Scientist: The target is the putative bacterial Fe-S cluster assembly protein SufT: MMQSNEPVIFERDCEAALIPAGDTGIIPQGAEGMITQALGGSYTVYIQGNLFRVDGKDADAIGKDPEPAPELPENATPEEVEQLVWDQMRRCFDPEIPINVVELGLVYRCDVSLRDDGTRSVEIDMTLTAPGCGMGDILAYDVREKVKQIPTIEDVSVEIVFDPPWSFEMMSEAAKLQTGMM

The starting design is a 64-residue minibinder: PPPPLPLPGYFIFVRRDADRRELRFKLRRLGSDSEYTKEYAADADRATVRRLAREAYEEFARRQ

This is the structural model for those sequences.
């Protein structure tokens, strides 16, 4: 786990999303901030009263090694593509419980489709551990960004749903054991 | 090398409008919104969006 409060200066213009609402935009070169969190290869940066998500693909903008795009084998099977989608979702974390969204059982549906032009689309339904927290939009942004990095995936739809309500019973066995061990 | 541009804000909101085929840039700053609109295909690539955001930022700075 990365230490918080690391000062940074943006070395180039950088795509980012405002936390919690998920509004996207650009942080200009020269902006000064602090890294407050690093999870799943991505970073949270505090700038003058606001928090921004910087995806790992753009980590060079804050002086870190950027995350490479996942590799997709030529002639990848549907199962291999789906596995990569799930692997990318494992790099996204619930804001209330810092365990990835897959181990928490937050992903209710994940459909990968091959389109006529050889590109792929992904539809994801997922929920939150705390539906009133206001962080759904930034979590959806995180999932979209990570999954979009898989070659040939052009469209990713993430819908935050609340039926059925999430419960601790939906967590993987490993995640249940981790509870209380922190 | 040209001097660093003034930073009247630190976040340039970028909104895609597929219906109008536009990218809309708004500078976050105290007390007002400044807006710069550039007509573009809604699916413009990342490099194009970054270049246009830089242009919008420079235009915002000239207006100050």
């Amino acid at each position: 786990m990365m230490q918080s409060n690391e000062p940074v200066i943006f070395e180039r213009d950088c795509e980012a999303a405002l936390i919690p609402a998920g509004d996207t935009g650009i942080i200009p070169q020269g902006a000064e901030g602090m890294i407050t969190q690093a999870l799943g290869g991505s970073y949270t940066v505090y700038i003058q009263g606001n928090l921004f998500r910087v995806d790992g693909k753009d980590a060079d903008a804050i002086g870190k090694d950027p995350e490479p795009a996942p590799e997709l084998p030529e002639n990848a099977t549907p199962e291999e593509v789906e596995q990569l989608v799930w692997d990318q979702m494992r790099r996204c974390f619930d804001p209330e419980i810092p365990i990835n969204v897959v181990e928490l059982g937050l992903v209710y549906r994940c459909d990968v489709s091959l389109r006529d032009d050889g590109t792929r689309s992904v539809e994801i339904d997922m929920t939150l551990t705390a539906p009133g927290c206001g962080m759904g939009d930034i979590l959806a942004y995180d999932v979209r960004e990570k999954v979009k990095q898989i070659p040939t995936i052009e469209d990713v739809s993430v819908e935050i749903v609340f039926d059925p309500p999430w419960s601790f019973e939906m967590m993987s066995e490993a995640a249940k054991l981790q509870t209380g061990m922190m | 090398p040209p001097p660093p541009l003034p930073l009247p804000g630190y976040f340039i909101f970028v909104r895609r409008d597929a219906d109008r085929r536009e990218l809309r840039f708004k500078l976050r700053r105290l007390g007002s919104d400044s807006e710069y609109t550039k007509e573009y295909a809604a699916d413009a690539d990342r490099a194009t969006v970054r270049r246009l955001a830089r242009e919008a930022y420079e235009e915002f700075a000239r207006r100050q």

How does it sit?

Colleague: Every structure and every change in affinity here is a computed prediction, with nothing measured. The binder's first strand pairs with a target strand, its I12 and V14 making backbone hydrogen bonds to target I26 and T24. Binder F11 nestles among target A16, T24 through I27, and F52, while binder F13 meets target L18 and D23. From the second strand, R28 hydrogen-bonds to target N50. The binder's helix covers target I26 and P28 and forms salt bridges to target D13, E15 and D58.

Scientist: With that as the parent, what does F11L+A53M do?

Colleague: Predicted affinity is much lower. The edits remove an aromatic ring from the binder's first strand and lengthen a helix side chain facing target I26. The mutant cannot be placed reliably, and the pair alone doesn't show which edit is responsible.

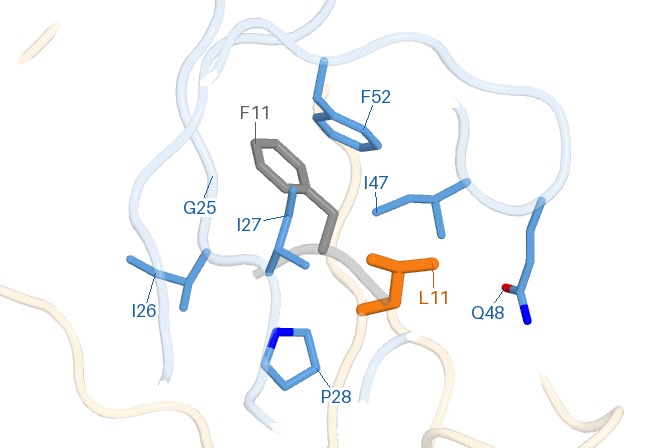
F11L is shown near target I27, I47 and F52, with the old side chain gray, the new one orange and target residues blue. These views use one predicted model apiece and draw its polar contacts as dashes; the text follows the consensus of the predictions, so the two can differ.

Scientist: And A53M by itself?

Colleague: It gives lower predicted affinity. The parent's alanine rests against target I26, so methionine may be too long for the space, although there is no dependable model of the mutant complex to confirm that.

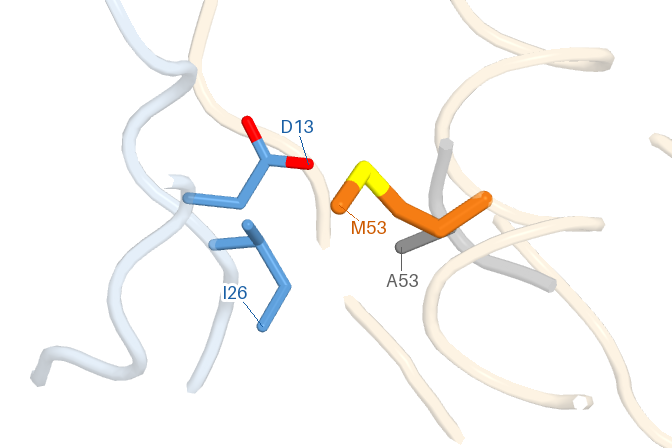
A53M is shown with target D13 and I26.

Scientist: What about F11L alone?

Colleague: That mutant's predicted affinity is far lower, and its placement is uncertain. Leucine is hydrophobic too, but in this parent it may be unable to replace the ring's broad contact from target A16 to F52.

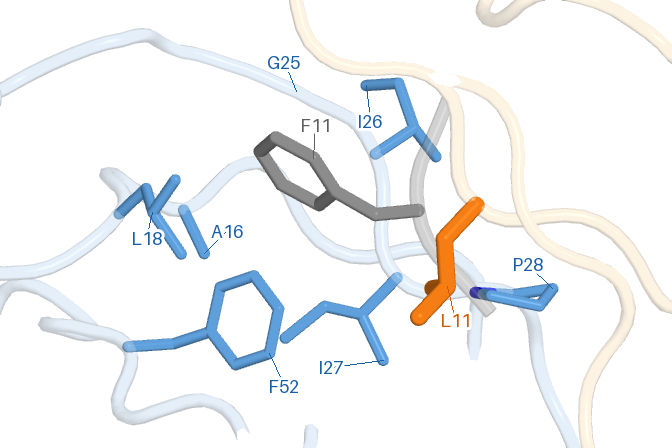
F11L is shown among target A16, I27 and F52.

Scientist: How does P6K fare?

Colleague: Affinity is predicted to be lower. Binder P6 lies in the opening loop without lasting target contact, and the mutant finds no clear binding position. Lysine adds charge and flexibility, but the contacts don't explain the loss.

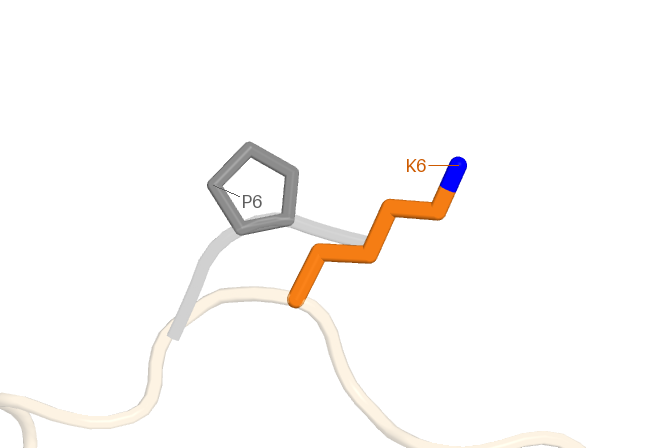
P6K is shown with the mutant laid onto the parent's pose and no target residue close enough to draw.

Scientist: What happens with F11L+R28Q?

Colleague: Predicted affinity is higher, and this becomes the parent. The binder shifts, with L11 meeting target I27, I47 and F52, and binder F13 gaining target N50 and F52. Where arginine bonded to target N50, glutamine's neutral amide bonds to both Q48 and N50. Since F11L alone does badly, R28Q makes the difference when leucine is present, perhaps by favoring a pose in which binder L11 and F13 share the hydrophobic patch.

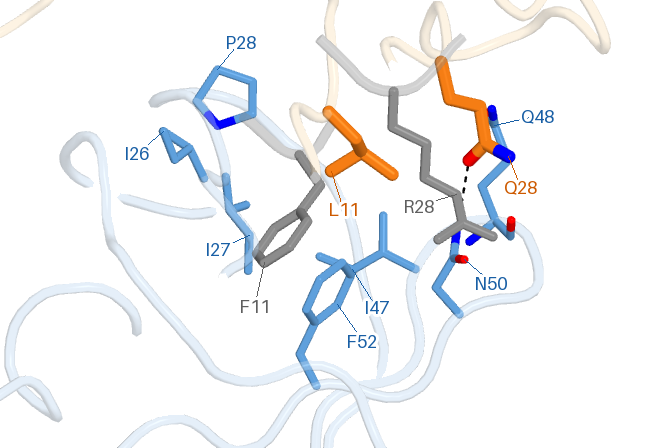
F11L+R28Q is shown with target I27, I47, Q48, N50 and F52.

Scientist: What does I12A do to that parent?

Colleague: The mutant has higher predicted affinity, so the edit is kept. Isoleucine in the first strand had a backbone bond and packing with target I26, whereas alanine only grazes T24 through I26. Binder F13 gains target A16, A17 and D23, although other contacts go, including binder L11 with target I47. The smaller side chain may let the strand settle so that the neighboring ring fits better.

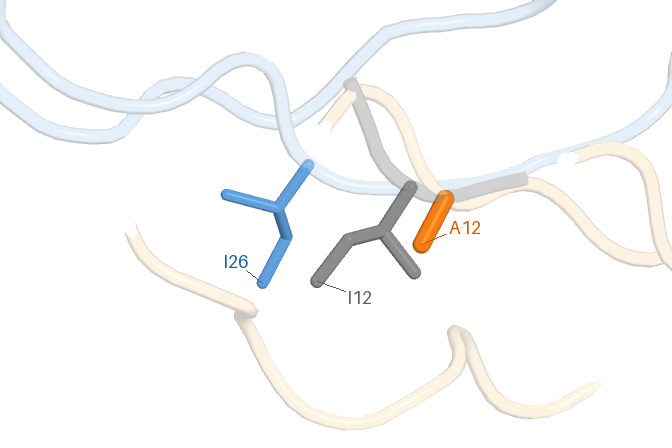
I12A is shown beside target I26.

Scientist: And G9F+R15W?

Colleague: Much lower affinity is predicted. In the parent, loop residue G9 skims target P28, and first-strand R15 lies against target A21 and D23. The new rings might crowd those sites, and tryptophan removes a positive charge beside an aspartate. With no trustworthy pose and no single mutants, neither edit can be singled out.

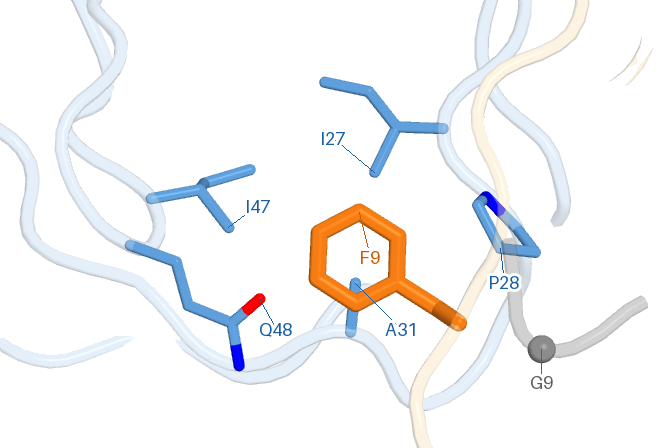
G9F is shown near target I27, P28, A31 and Q48.

Scientist: What comes of L30I?

Colleague: Predicted affinity falls sharply. Binder L30 reaches from a loop to target P28 and A31, while the mutant has no convincing placement. Isoleucine is the same size but branches closer to the backbone, which suggests that shape matters here.

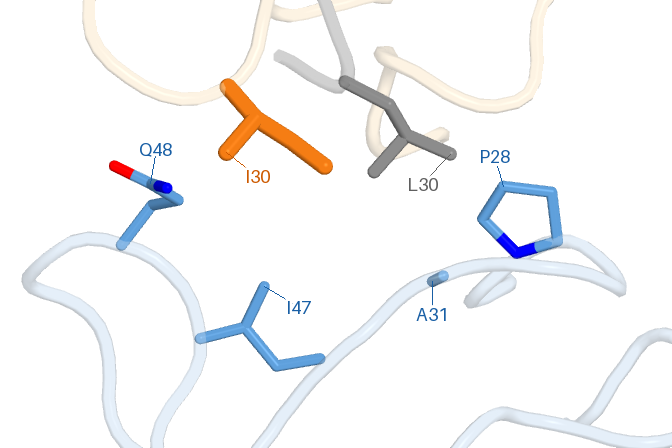
L30I is shown with target P28, A31, I47 and Q48.

Scientist: And the same swap in the first strand, L11I?

Colleague: Here predicted affinity is far lower. The side chain keeps target F52 but trades I27 for I47, and binder F13 also loses target I27. Binder A12 gains a backbone bond to target I26, which evidently doesn't compensate. The earlier branch may spoil the fit around target I27.

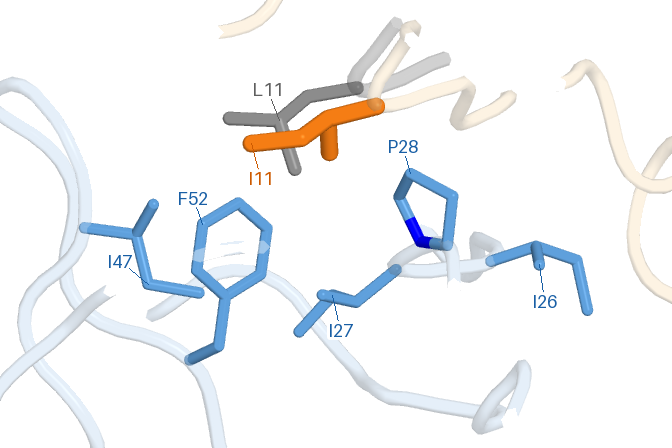
L11I is shown among target I27, I47 and F52.

Scientist: How about A12S+A47E?

Colleague: The pair has much lower predicted affinity and no reliable pose. Serine puts a hydroxyl where binder A12 lightly met target T24 through I26. Glutamate adds charge at a helix position that had no persistent target contact. An unsatisfied hydroxyl could be costly, but the two effects can't be separated.

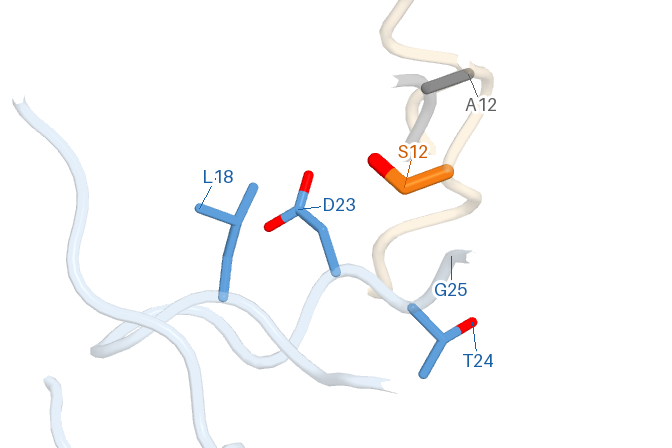
A12S is shown near target L18, D23, T24 and G25, with the mutant laid onto the parent's pose.

Scientist: What does L5P do?

Colleague: It raises predicted affinity and is carried forward. Neither leucine nor proline keeps a steady hold on the target from this spot in the opening loop, so contacts offer no explanation. Proline might stiffen an already proline-rich segment in a useful shape.

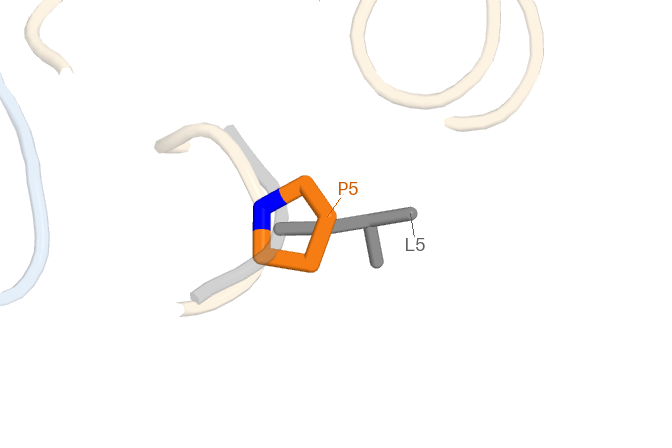
L5P is shown with no target residue close enough to draw.

Scientist: And L30V?

Colleague: Predicted affinity is lower than the parent's. Leucine in this loop reached target A31, while the shorter valine only brushes Q48, and binder L11 and F13 both lose target I27. Together with L30I, this suggests that the site prefers leucine to side chains branched next to the backbone.

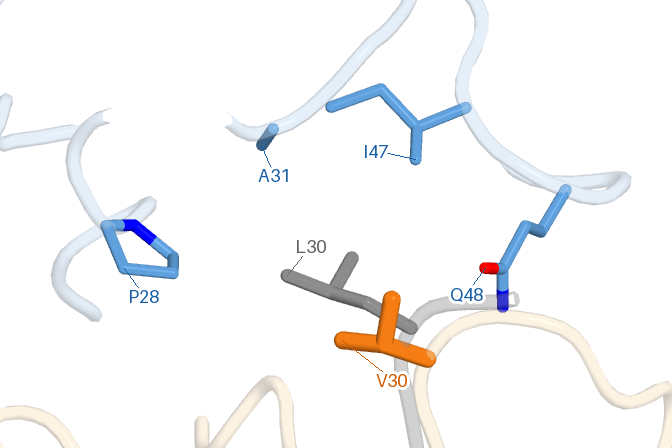
L30V is shown with target P28, A31 and Q48.

Scientist: What is the result of K26R+Y57L?

Colleague: Far lower predicted affinity. Second-strand K26 had glancing contact with target L18 and D23, which arginine doesn't maintain, and helix position 57 has no stable contact before or after. Yet the binder moves, and its P1 and P3 lose their hold on target T24 and G25. That shift may be the cost, but it can't be assigned to either edit.

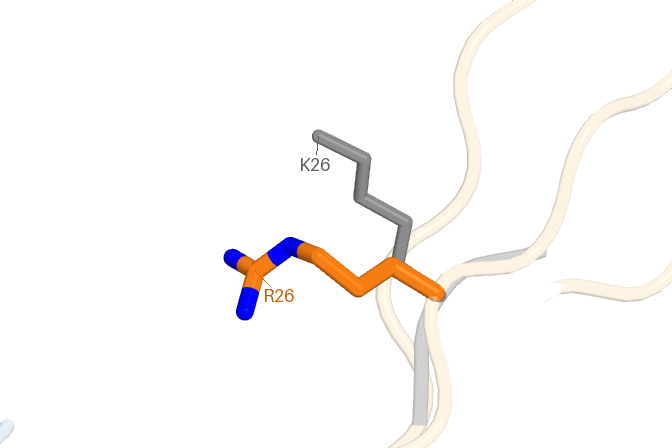
K26R is shown with the parent laid onto the new pose and no target residue close enough to draw.

Scientist: What about Q28R?

Colleague: Restoring arginine makes predicted affinity much lower. It keeps glutamine's bond to the target Q48 backbone and adds one to N50, but its packing moves from Q48 to N50. Meanwhile binder F13 loses target I27, and binder L30 loses target A31. The longer, charged side chain seems to gain its extra bond at the expense of hydrophobic fit nearby.

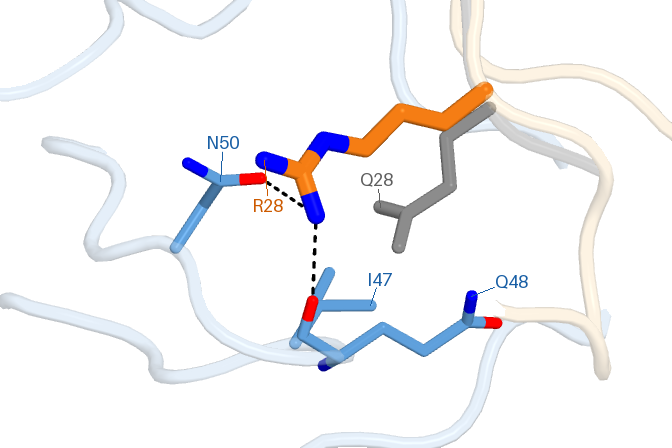
Q28R is shown with target I47, Q48 and N50.

Scientist: And Y10W+Y57L?

Colleague: The prediction is much lower affinity, with the binding position unresolved. First-strand Y10 only skirted target P28, and helix residue Y57 had no sustained contact, so the contacts say little. Both mutants containing Y57L do badly, but it never appears alone.

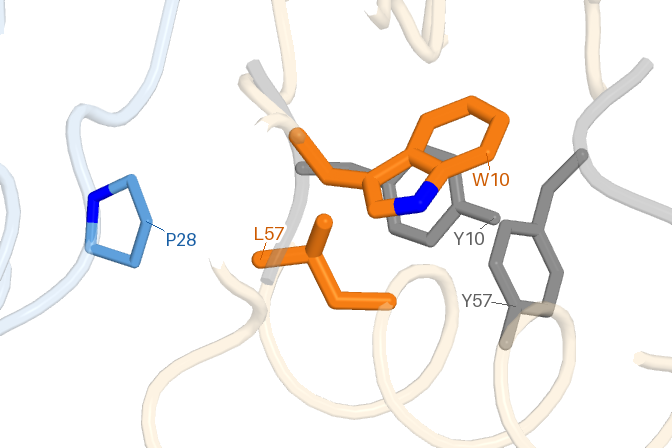
Y10W+Y57L is shown with target P28.

Scientist: Which design comes out best overall?

Colleague: The one carrying L5P+F11L+I12A+R28Q, which has a confidently modelled interface and far higher predicted affinity than the start: PPPPPPLPGYLAFVRRDADRRELRFKLQRLGSDSEYTKEYAADADRATVRRLAREAYEEFARRQ

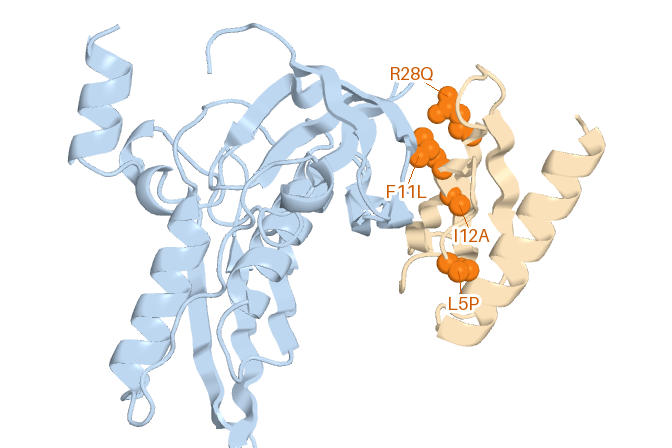
The final complex is shown with the target pale blue, the binder pale orange and side chains that differ from the start as orange spheres.

Scientist: So what does this target want from a binder?

Colleague: The predictions favor a strand anchored by a backbone bond from binder V14 to target T24, with leucine at binder position 11 and an aromatic ring at 13 covering target I27 and F52, and a small alanine between them. That leucine is favored in company with glutamine at binder position 28, which joins nearby backbone groups in bonding to target Q48. Binder L30 covers target A31, the proline-rich opening loop lies along target T24 through I26, and binder R24 forms a salt bridge with target D23.

They disfavor isoleucine at binder position 11, isoleucine or valine at 30, and arginine at 28 alongside L11, as well as lysine at 6 or methionine at 53 in the starting design. Overall, they suggest preserving the hydrophobic fit around target I27 even when an edit offers another hydrogen bond.